Editing a minibinder against the ribosomal silencing factor RsfS

RsfS is a bacterial protein that keeps the ribosomal subunits from joining, and this one comes from the Terrabacteria group. The binding site is a face of beta strands bordered by loops and helices, with aromatic and aliphatic side chains set among acidic ones.

Target sequence: MTKISSYLPELVAEAASDKKARDILILDVDGISSVTDFFIICSANSSIQVKAIADNIEEKLAKHGFHSLSREGYREGRWILLDYGACVAHIFIEEDRVFYNLEQLWGDAEVHSFKG

The starting binder has 72 residues and lays two helices on that site: QLPGETPAERHERHLQPFLKVMLRRAVAKAQELYDAAEESGELTGESIAEVEEQLGVALAEIKEKPEVLAAR

Co-folded model of the target and the binder:
Amino acid sequence: MTKISSYLPELVAEAASDKKARDILILDVDGISSVTDFFIICSANSSIQVKAIADNIEEKLAKHGFHSLSREGYREGRWILLDYGACVAHIFIEEDRVFYNLEQLWGDAEVHSFKG
Amino acid sequence: QLPGETPAERHERHLQPFLKVMLRRAVAKAQELYDAAEESGELTGESIAEVEEQLGVALAEIKEKPEVLAAR
Repeated sequence: MTKISSYLPELVAEAASDKKARDILILDVDGISSVTDFFIICSANSSIQVKAIADNIEEKLAKHGFHSLSREGYREGRWILLDYGACVAHIFIEEDRVFYNLEQLWGDAEVHSFKG
Repeated sequence: QLPGETPAERHERHLQPFLKVMLRRAVAKAQELYDAAEESGELTGESIAEVEEQLGVALAEIKEKPEVLAAR
């Protein structure tokens, strides 16, 4: 079985999908990044939707007993980061996602597209 | 955009949230190693050096990655 076995990244991706996040990717950076095990990267076309995605991630994960350790970038709603320790979620406005191209920064990571 | 802000200054400001999260993660990983050593009763020079090495590797990562982003 070669699926992503970690419960937390899939739950984040599912919550993002609930609010129609675009192109949701789970990057397995275990052994590549020294600071976390997974990144979840997604985007939306407006800051209102970016914030709604972040809100739903926090709400859904809290119902499962997971609380973010920190949240950054929420006020502007262009690049919100939710730190869950074992994974970090990145919710971008689409143009900023394209500009930063964060998913290429850890180029050796296994990348899994979430299909919700 | 802030008044009078150059494109480079705007880019740096947009990266601050990313820097904060990465630094927090680096500190948290080092703390996890320290806590494990303390729980096992083995706070030794070797376990301290391991924590220092993990912190050093993490700090190098959070310096390198933002520099690549800033160069874009």

Every structure here is a model, and each effect comes from comparing computed interfaces, with nothing measured. Each round edits the baseline, meaning the best binder so far.

Round 1 tries V21T, A58L and L69F. On helix 1, Val21 rests against the target's Glu72, Leu81, Asp83 and Val88. On helix 2, Ala58 grazes target Ser34 and Val35, and binder Leu69 meets target Tyr100, Leu102 and Leu105. The set is predicted to be harmless, but without a gain it is dropped. Thr21 keeps only Leu81, Leu58 leans on Ser34, and Phe69 adds target Trp79, so gains and losses may cancel.

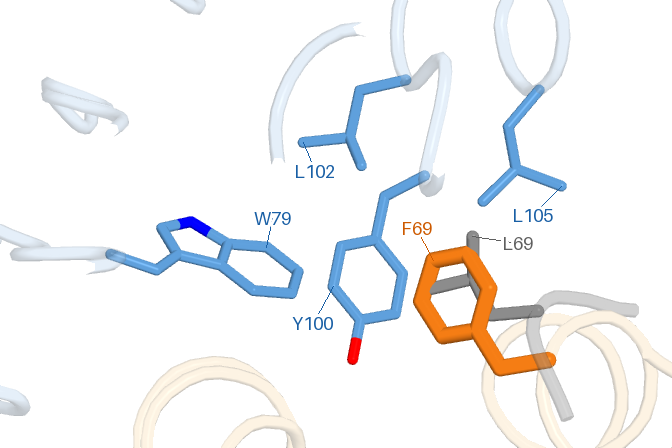
L69F beside target Trp79, Tyr100, Leu102 and Leu105, with the old side chain gray, the new one orange and the target's residues blue. These views use one predicted model apiece and draw its polar contacts as dashes; the description keeps to bonds found in a majority of the models.

Round 2 makes R24G, Q31R and S40A in helix 1. Only Arg24 touches the target, lying against its Leu69 and Ser70 and hydrogen bonding to the backbone of that leucine. Predicted affinity stays about level, and the baseline stands. None of the new residues makes a lasting contact, which suggests that Arg24 contributes little.

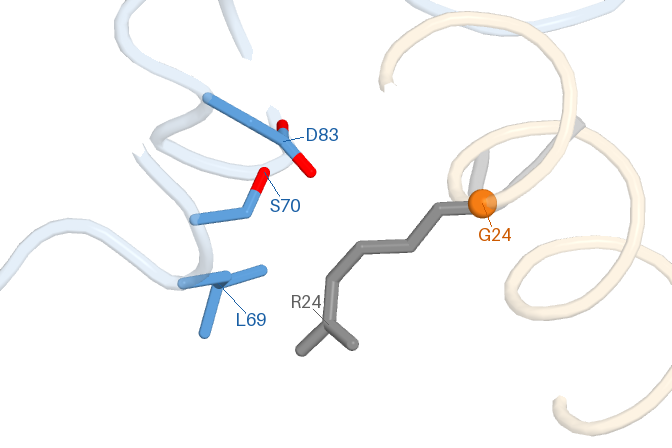
R24G near target Leu69, Ser70 and Asp83.

Round 3 pairs F18K with Q54N. Phe18 sits among the target's Trp79, Leu81, His90 and Trp106, while Gln54 hydrogen bonds to the backbone of target Ser34. Predicted affinity decreases sharply, and the binder can no longer be placed reliably. The likeliest cause is the cost of burying a charge in a largely nonpolar pocket, though Q54N may contribute.

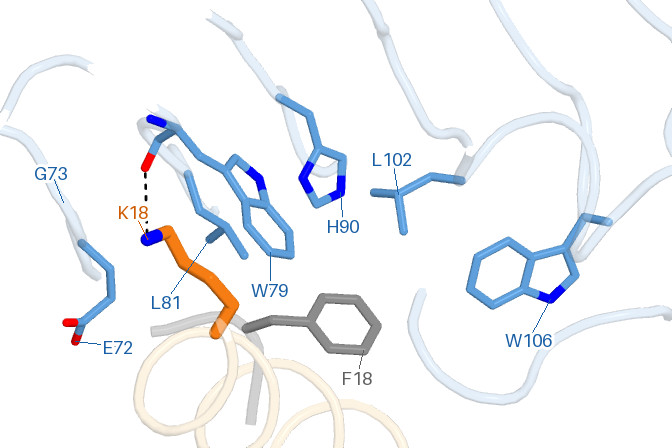
F18K among target Trp79, Leu81, His90 and Trp106.

Round 4 changes helix 2 with A58K, E61K and L69A. Glu61 hydrogen bonds to the target's Ser33, Ser34 and Trp106, Ala58 lies beside Ser34, and binder Leu69 covers the patch around target Leu105. This is predicted to be very harmful. There is no trustworthy pose to inspect, but reversing a charge while trimming a hydrophobic contact could loosen the helix in two places.

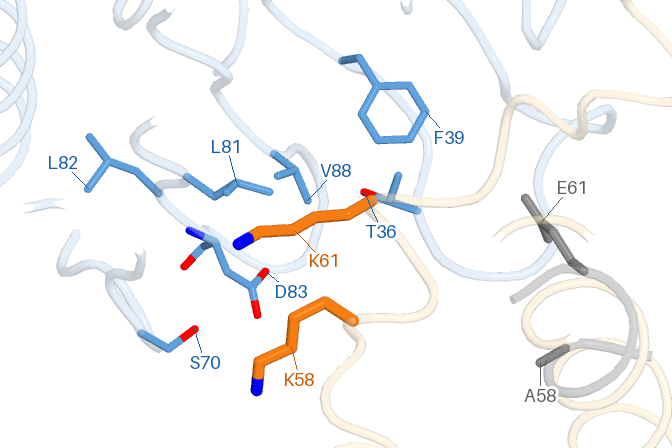
E61K and A58K overlaid on the baseline pose, with target Thr36, Phe39, Leu81 and Asp83.

Round 5 brings P17E, R24K and R72M. Pro17 touches target Glu72, Arg24 lies on the strand at target Ser70, and the binder's terminal Arg72 bonds to the backbone of target Tyr100 and Asn101. Predicted affinity decreases, and the pose becomes uncertain. Glu17 may be repelled by Glu72, and a methionine side chain cannot donate hydrogen bonds as arginine does.

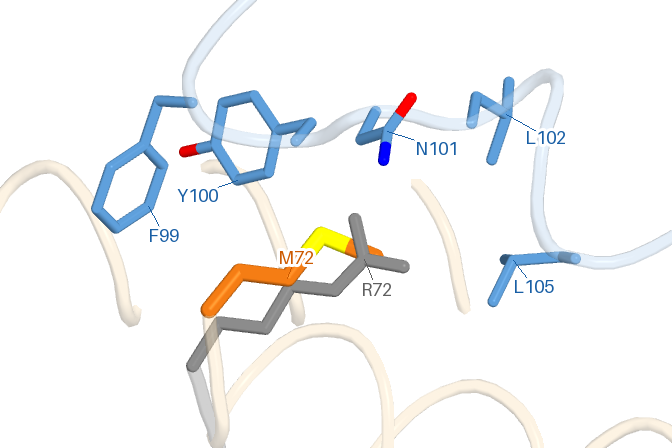
R72M beside target Phe99, Tyr100 and Asn101.

Round 6 tests P7E, H14Q and D35R. His14 brushes the target's Glu76, Trp79 and Tyr100, while the other two have no regular partner. The combination is predicted to be helpful and becomes the baseline. Gln14 and the backbone of binder Gln1 both hydrogen bond to Glu76, and binder Arg10 settles against target Arg78. These gains may outweigh the like charges of that pair and of Glu7 near target Glu95, along with a lost bond from binder His11 to Tyr100.

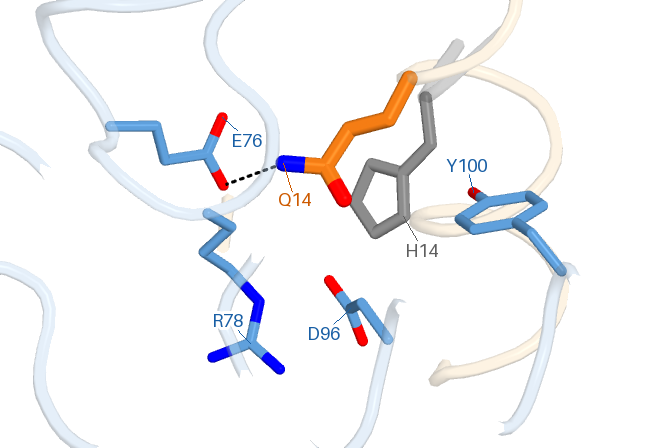
H14Q with target Glu76, Arg78, Asp96 and Tyr100.

Round 7 applies R10K, Q14E and K20E. Arg10 forms a salt bridge with target Asp96, Gln14 bonds to target Glu76, and Lys20 pairs with target Glu72. A large decrease in predicted affinity follows, with no dependable pose. Both new glutamates would face acidic residues, so repulsion is a reasonable explanation.

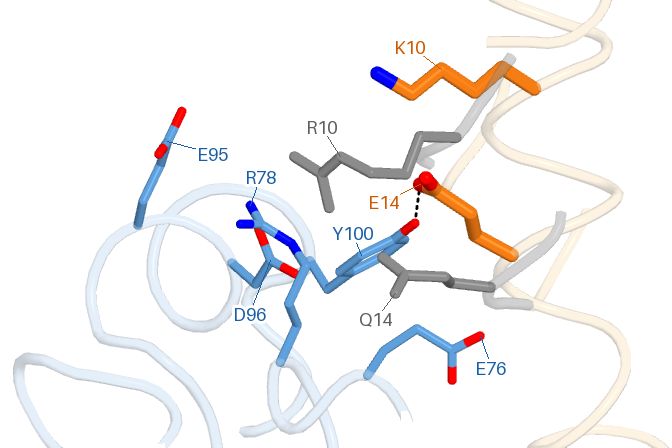
Q14E and R10K near target Glu76, Arg78 and Asp96.

Round 8 introduces A26L, E61Y and V68Y. Ala26 skims target Val35, Glu61 holds the target's Ser33, Ser34 and Trp106, and Val68 touches target Leu105. The edits are predicted to be harmful. Leu26 and Tyr68 keep the old contacts, whereas Tyr61 lies against Trp106 without any of the glutamate's hydrogen bonds. Binder Met22 and Lys29 also leave Val35, suggesting a poorer fit to that loop.

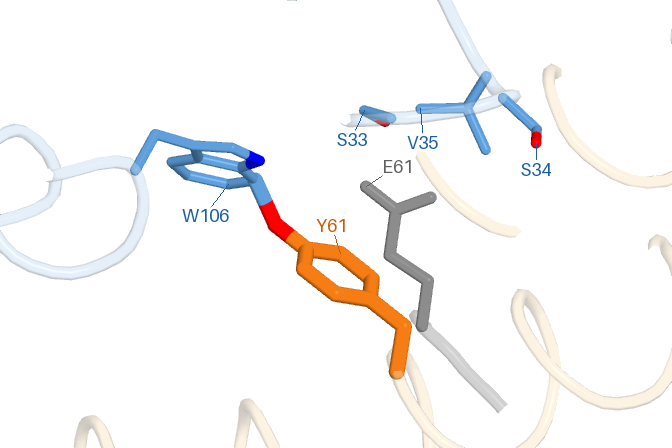
E61Y beside target Ser33, Ser34, Val35 and Trp106.

Round 9 makes L33K in helix 1 and I62V in helix 2, where neither old residue engages the target. Predicted affinity increases, and both edits are carried forward. Val62 just reaches target Val35 and binder Leu69 regains target Leu102, a contact lost in round 6, but Glu61 loses a bond to target Ser34. These small shifts don't clearly explain the gain.

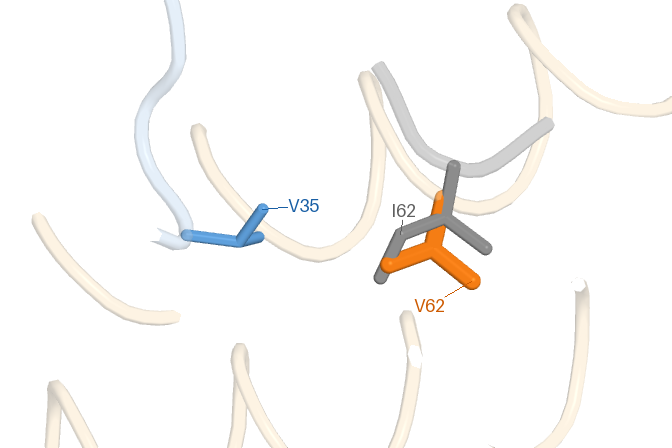
I62V next to target Val35.

Round 10 combines R10S and E61T. Arg10 contacts the target's Arg78 and Asp96, and Glu61 bonds to its Ser33, Trp106 and Ser34 backbone. The pair is predicted to be strongly harmful. Ser10 only grazes target Tyr100, and Thr61 has no stable contact. Both side chains seem too short to reach the old partners, and their effects cannot be separated.

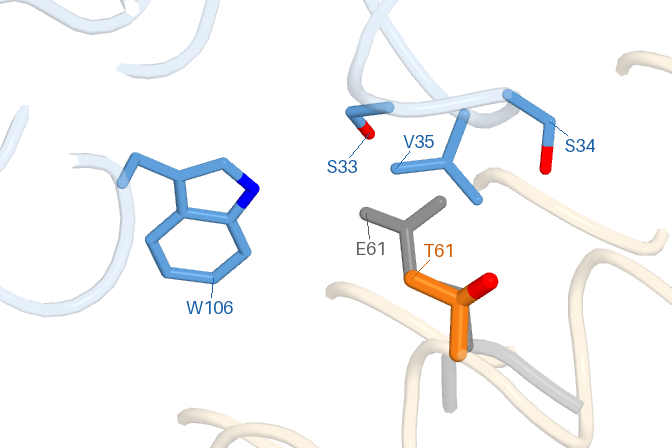
E61T with target Ser33, Ser34, Val35 and Trp106.

Round 11 puts R24Q, A28Y and A37F into helix 1. Arg24 now forms a salt bridge with target Glu72, and neither alanine has a steady partner. Predicted affinity increases, making this the baseline. Gln24 hydrogen bonds to target Ser70, Tyr28 lies on target Leu69, and Phe37 stays out of the interface. Covering the leucine with a ring may help, although no edit is tested alone.

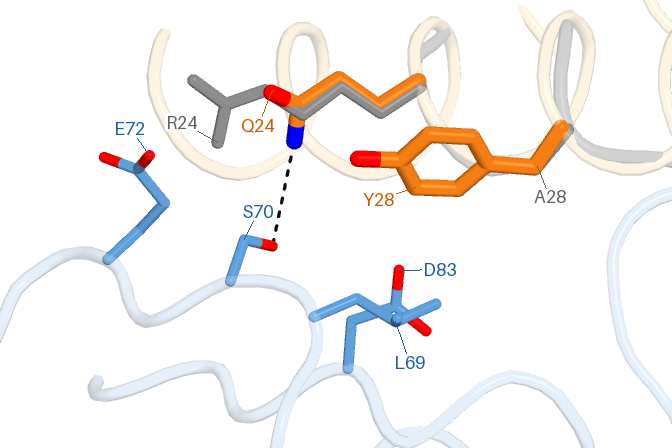
R24Q and A28Y near target Leu69, Ser70, Glu72 and Asp83.

Round 12 tries E12K and Q31L, at helix 1 positions without lasting target contacts. Predicted affinity decreases steeply. The new residues don't engage the target either, but binder Gln1 and Gln14 lose their bonds to target Glu76, and Arg10 comes off target Arg78. Lys12 might disturb the already basic start of the helix, though direct contacts offer no explanation.

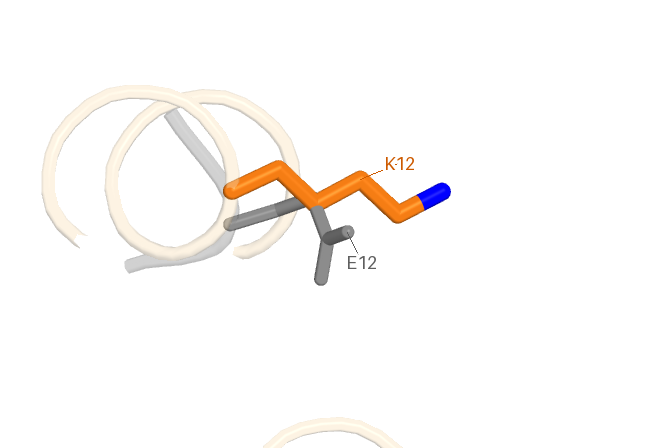
E12K, with no target residue close enough to draw.

Round 13 consists of P17N, A36E and P66Y. Pro17 lightly touches target Glu72 and Leu81, and the others lie outside the interface. The set is predicted to be helpful and is kept. Asn17 rests on Glu72, Gln14 trades target Glu76 for a bond to target Asp96 and contact with target Trp79, and the His11 side chain bonds to target Tyr100 again. Replacing a proline in each helix may let the backbone sit more regularly.

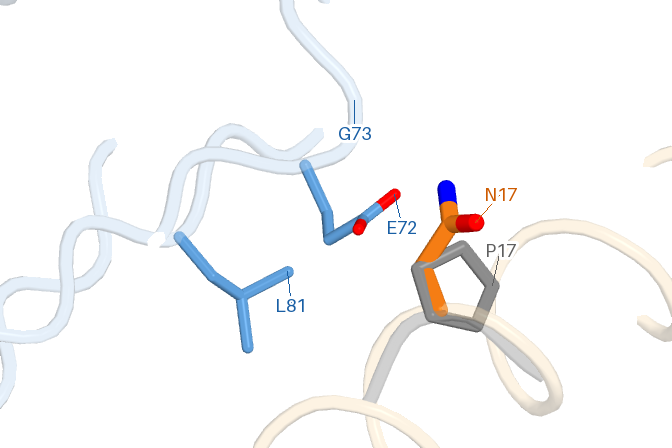
P17N beside target Glu72, Gly73 and Leu81.

Round 14 tests R10Q, Q14N and K65E. Arg10 and Gln14 share target Asp96, while Lys65 lies along target Leu105 and Trp106 and bonds to the leucine's backbone. These edits are predicted to be very harmful, leaving the binder's placement unresolved. Plausibly the hold on Asp96 weakens, while Glu65 cannot donate a hydrogen bond to a backbone carbonyl.

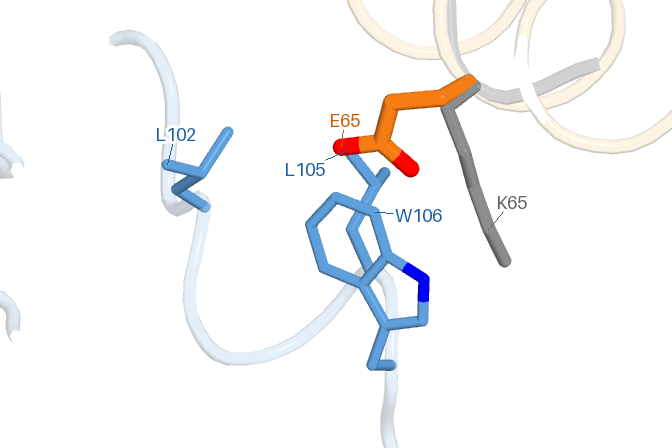
K65E overlaid on the baseline pose, with target Leu102, Leu105 and Trp106.

Round 15 makes R10I and K65I, replacing the arginine paired with target Asp96 and the lysine bonded to target Leu105. Predicted affinity is essentially unchanged, so the baseline stays. Ile10 touches target Arg78, Ile65 touches target Trp106, and Gln14 gains bonds to target Tyr100 and the Trp79 backbone. Neither positive charge appears essential, perhaps because these contacts compensate.

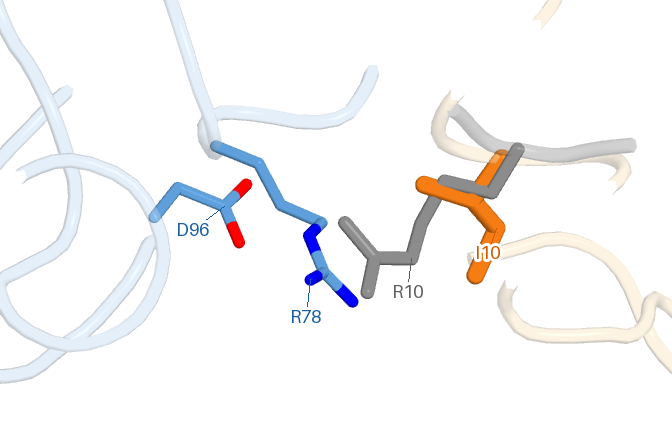
R10I near target Arg78 and Asp96.

Round 16 applies R10K, A58Y and L69F. Arg10 meets target Arg78 and Asp96, Ala58 sits against target Ser34, and binder Leu69 covers target Tyr100, Leu102 and Leu105. Predicted affinity decreases greatly. Yet all three keep their partners and Tyr58 adds target Val35, so the contacts explain little. Binder Gln54 loses its bond to Ser34 and Met22 leaves target Trp106, possibly through crowding by the larger rings.

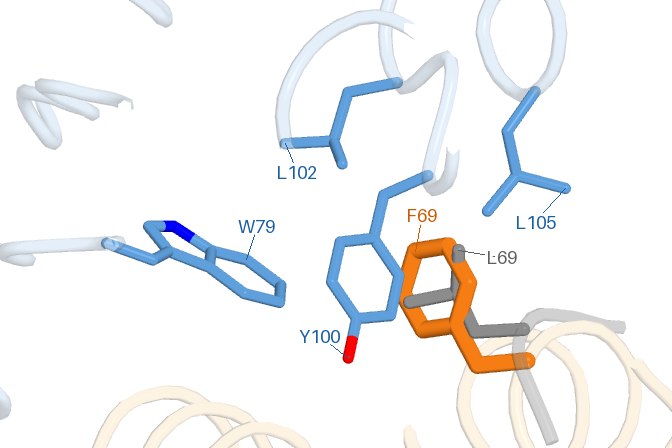
L69F among target Trp79, Tyr100, Leu102 and Leu105.

Round 17 pairs K20P with R25Q. Lys20 forms a salt bridge with target Glu72, and Arg25 forms one with target Asp83 while bonding to the backbone of target Val35 and Gly85. The change is predicted to be severely harmful, and no reliable pose emerges. Proline probably distorts the helix, and glutamine lacks arginine's charge and reach. Either could be responsible.

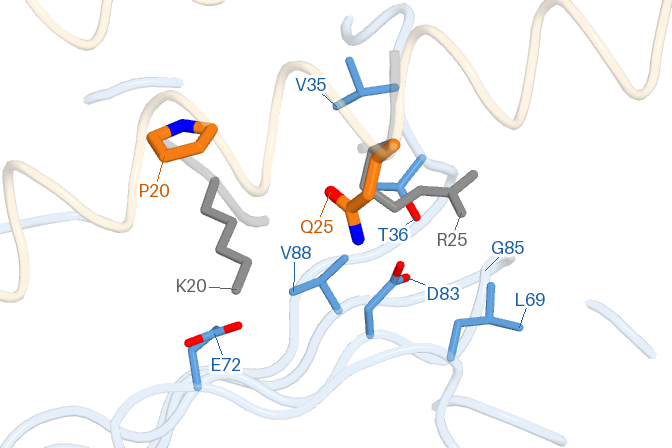
R25Q and K20P overlaid on the baseline pose, with target Val35, Glu72, Asp83 and Gly85.

Round 18 tries R10I, V27I and Y28R. Arg10 pairs with target Asp96, Val27 has no regular partner, and Tyr28 covers target Leu69. The trio is predicted to be harmless and is not adopted. Ile10 gives up the salt bridge, while Arg28 keeps the leucine contact, bonds to its backbone and pairs with target Asp83, in what looks like an even trade.

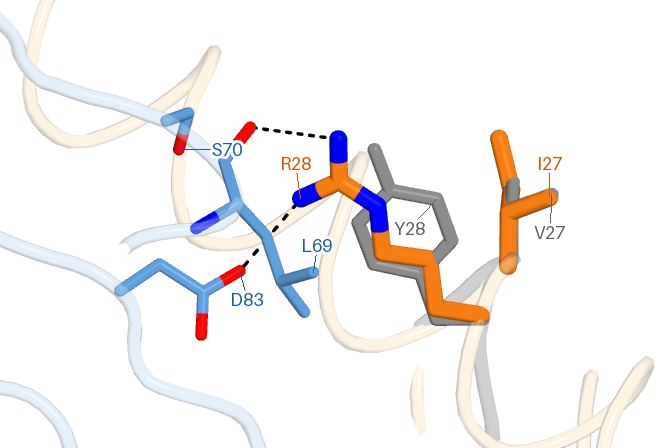
Y28R and V27I with target Leu69, Ser70 and Asp83.

The best design overall comes from round 13 and carries the edits of rounds 6, 9, 11 and 13. Its interface is confidently modelled, and its predicted affinity is far above that of the starting binder.

Final sequence: QLPGETEAERHERQLQNFLKVMLQRAVYKAQEKYREFEESGELTGESIAEVEEQLGVALAEVKEKYEVLAAR

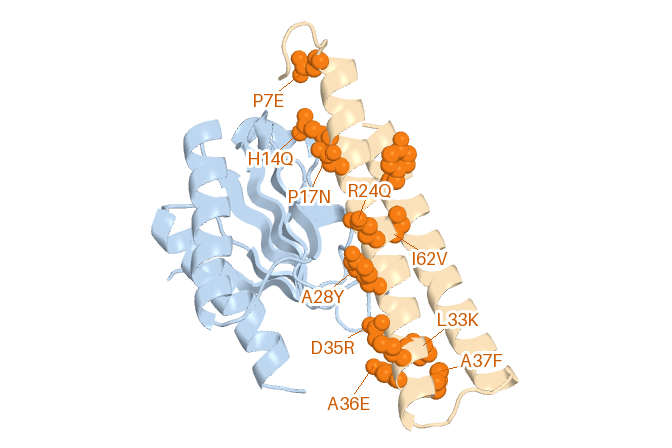
The final complex, with the target pale blue, the binder pale orange and side chains that differ from the start as orange spheres.

Against RsfS, the predictions favor a hydrophobic center with polar contacts around it. On helix 1, that means an aromatic residue at 18 for the target's Trp79, Leu81, His90 and Trp106, with Lys20 and Arg25 facing its Glu72 and Asp83. On helix 2, they favor Glu61 to link the target's Ser33 loop with Trp106, and a sizeable nonpolar residue at 69 for its Tyr100 and Leu105. Since the edits come in groups, these assignments are inferences.

The predicted gains accompany neutral amides at binder positions 14, 17 and 24, a tyrosine at 28, fewer helical prolines and some changes outside the interface. Positions 10 and 65 can accept isoleucine, and 28 can accept arginine. The predictions argue against a charge at 18, acids facing the target's Glu72 and Glu76, replacing Glu61, and a proline in the middle of helix 1. Even positions that never touch the target deserve care, because editing them can move predicted affinity either way.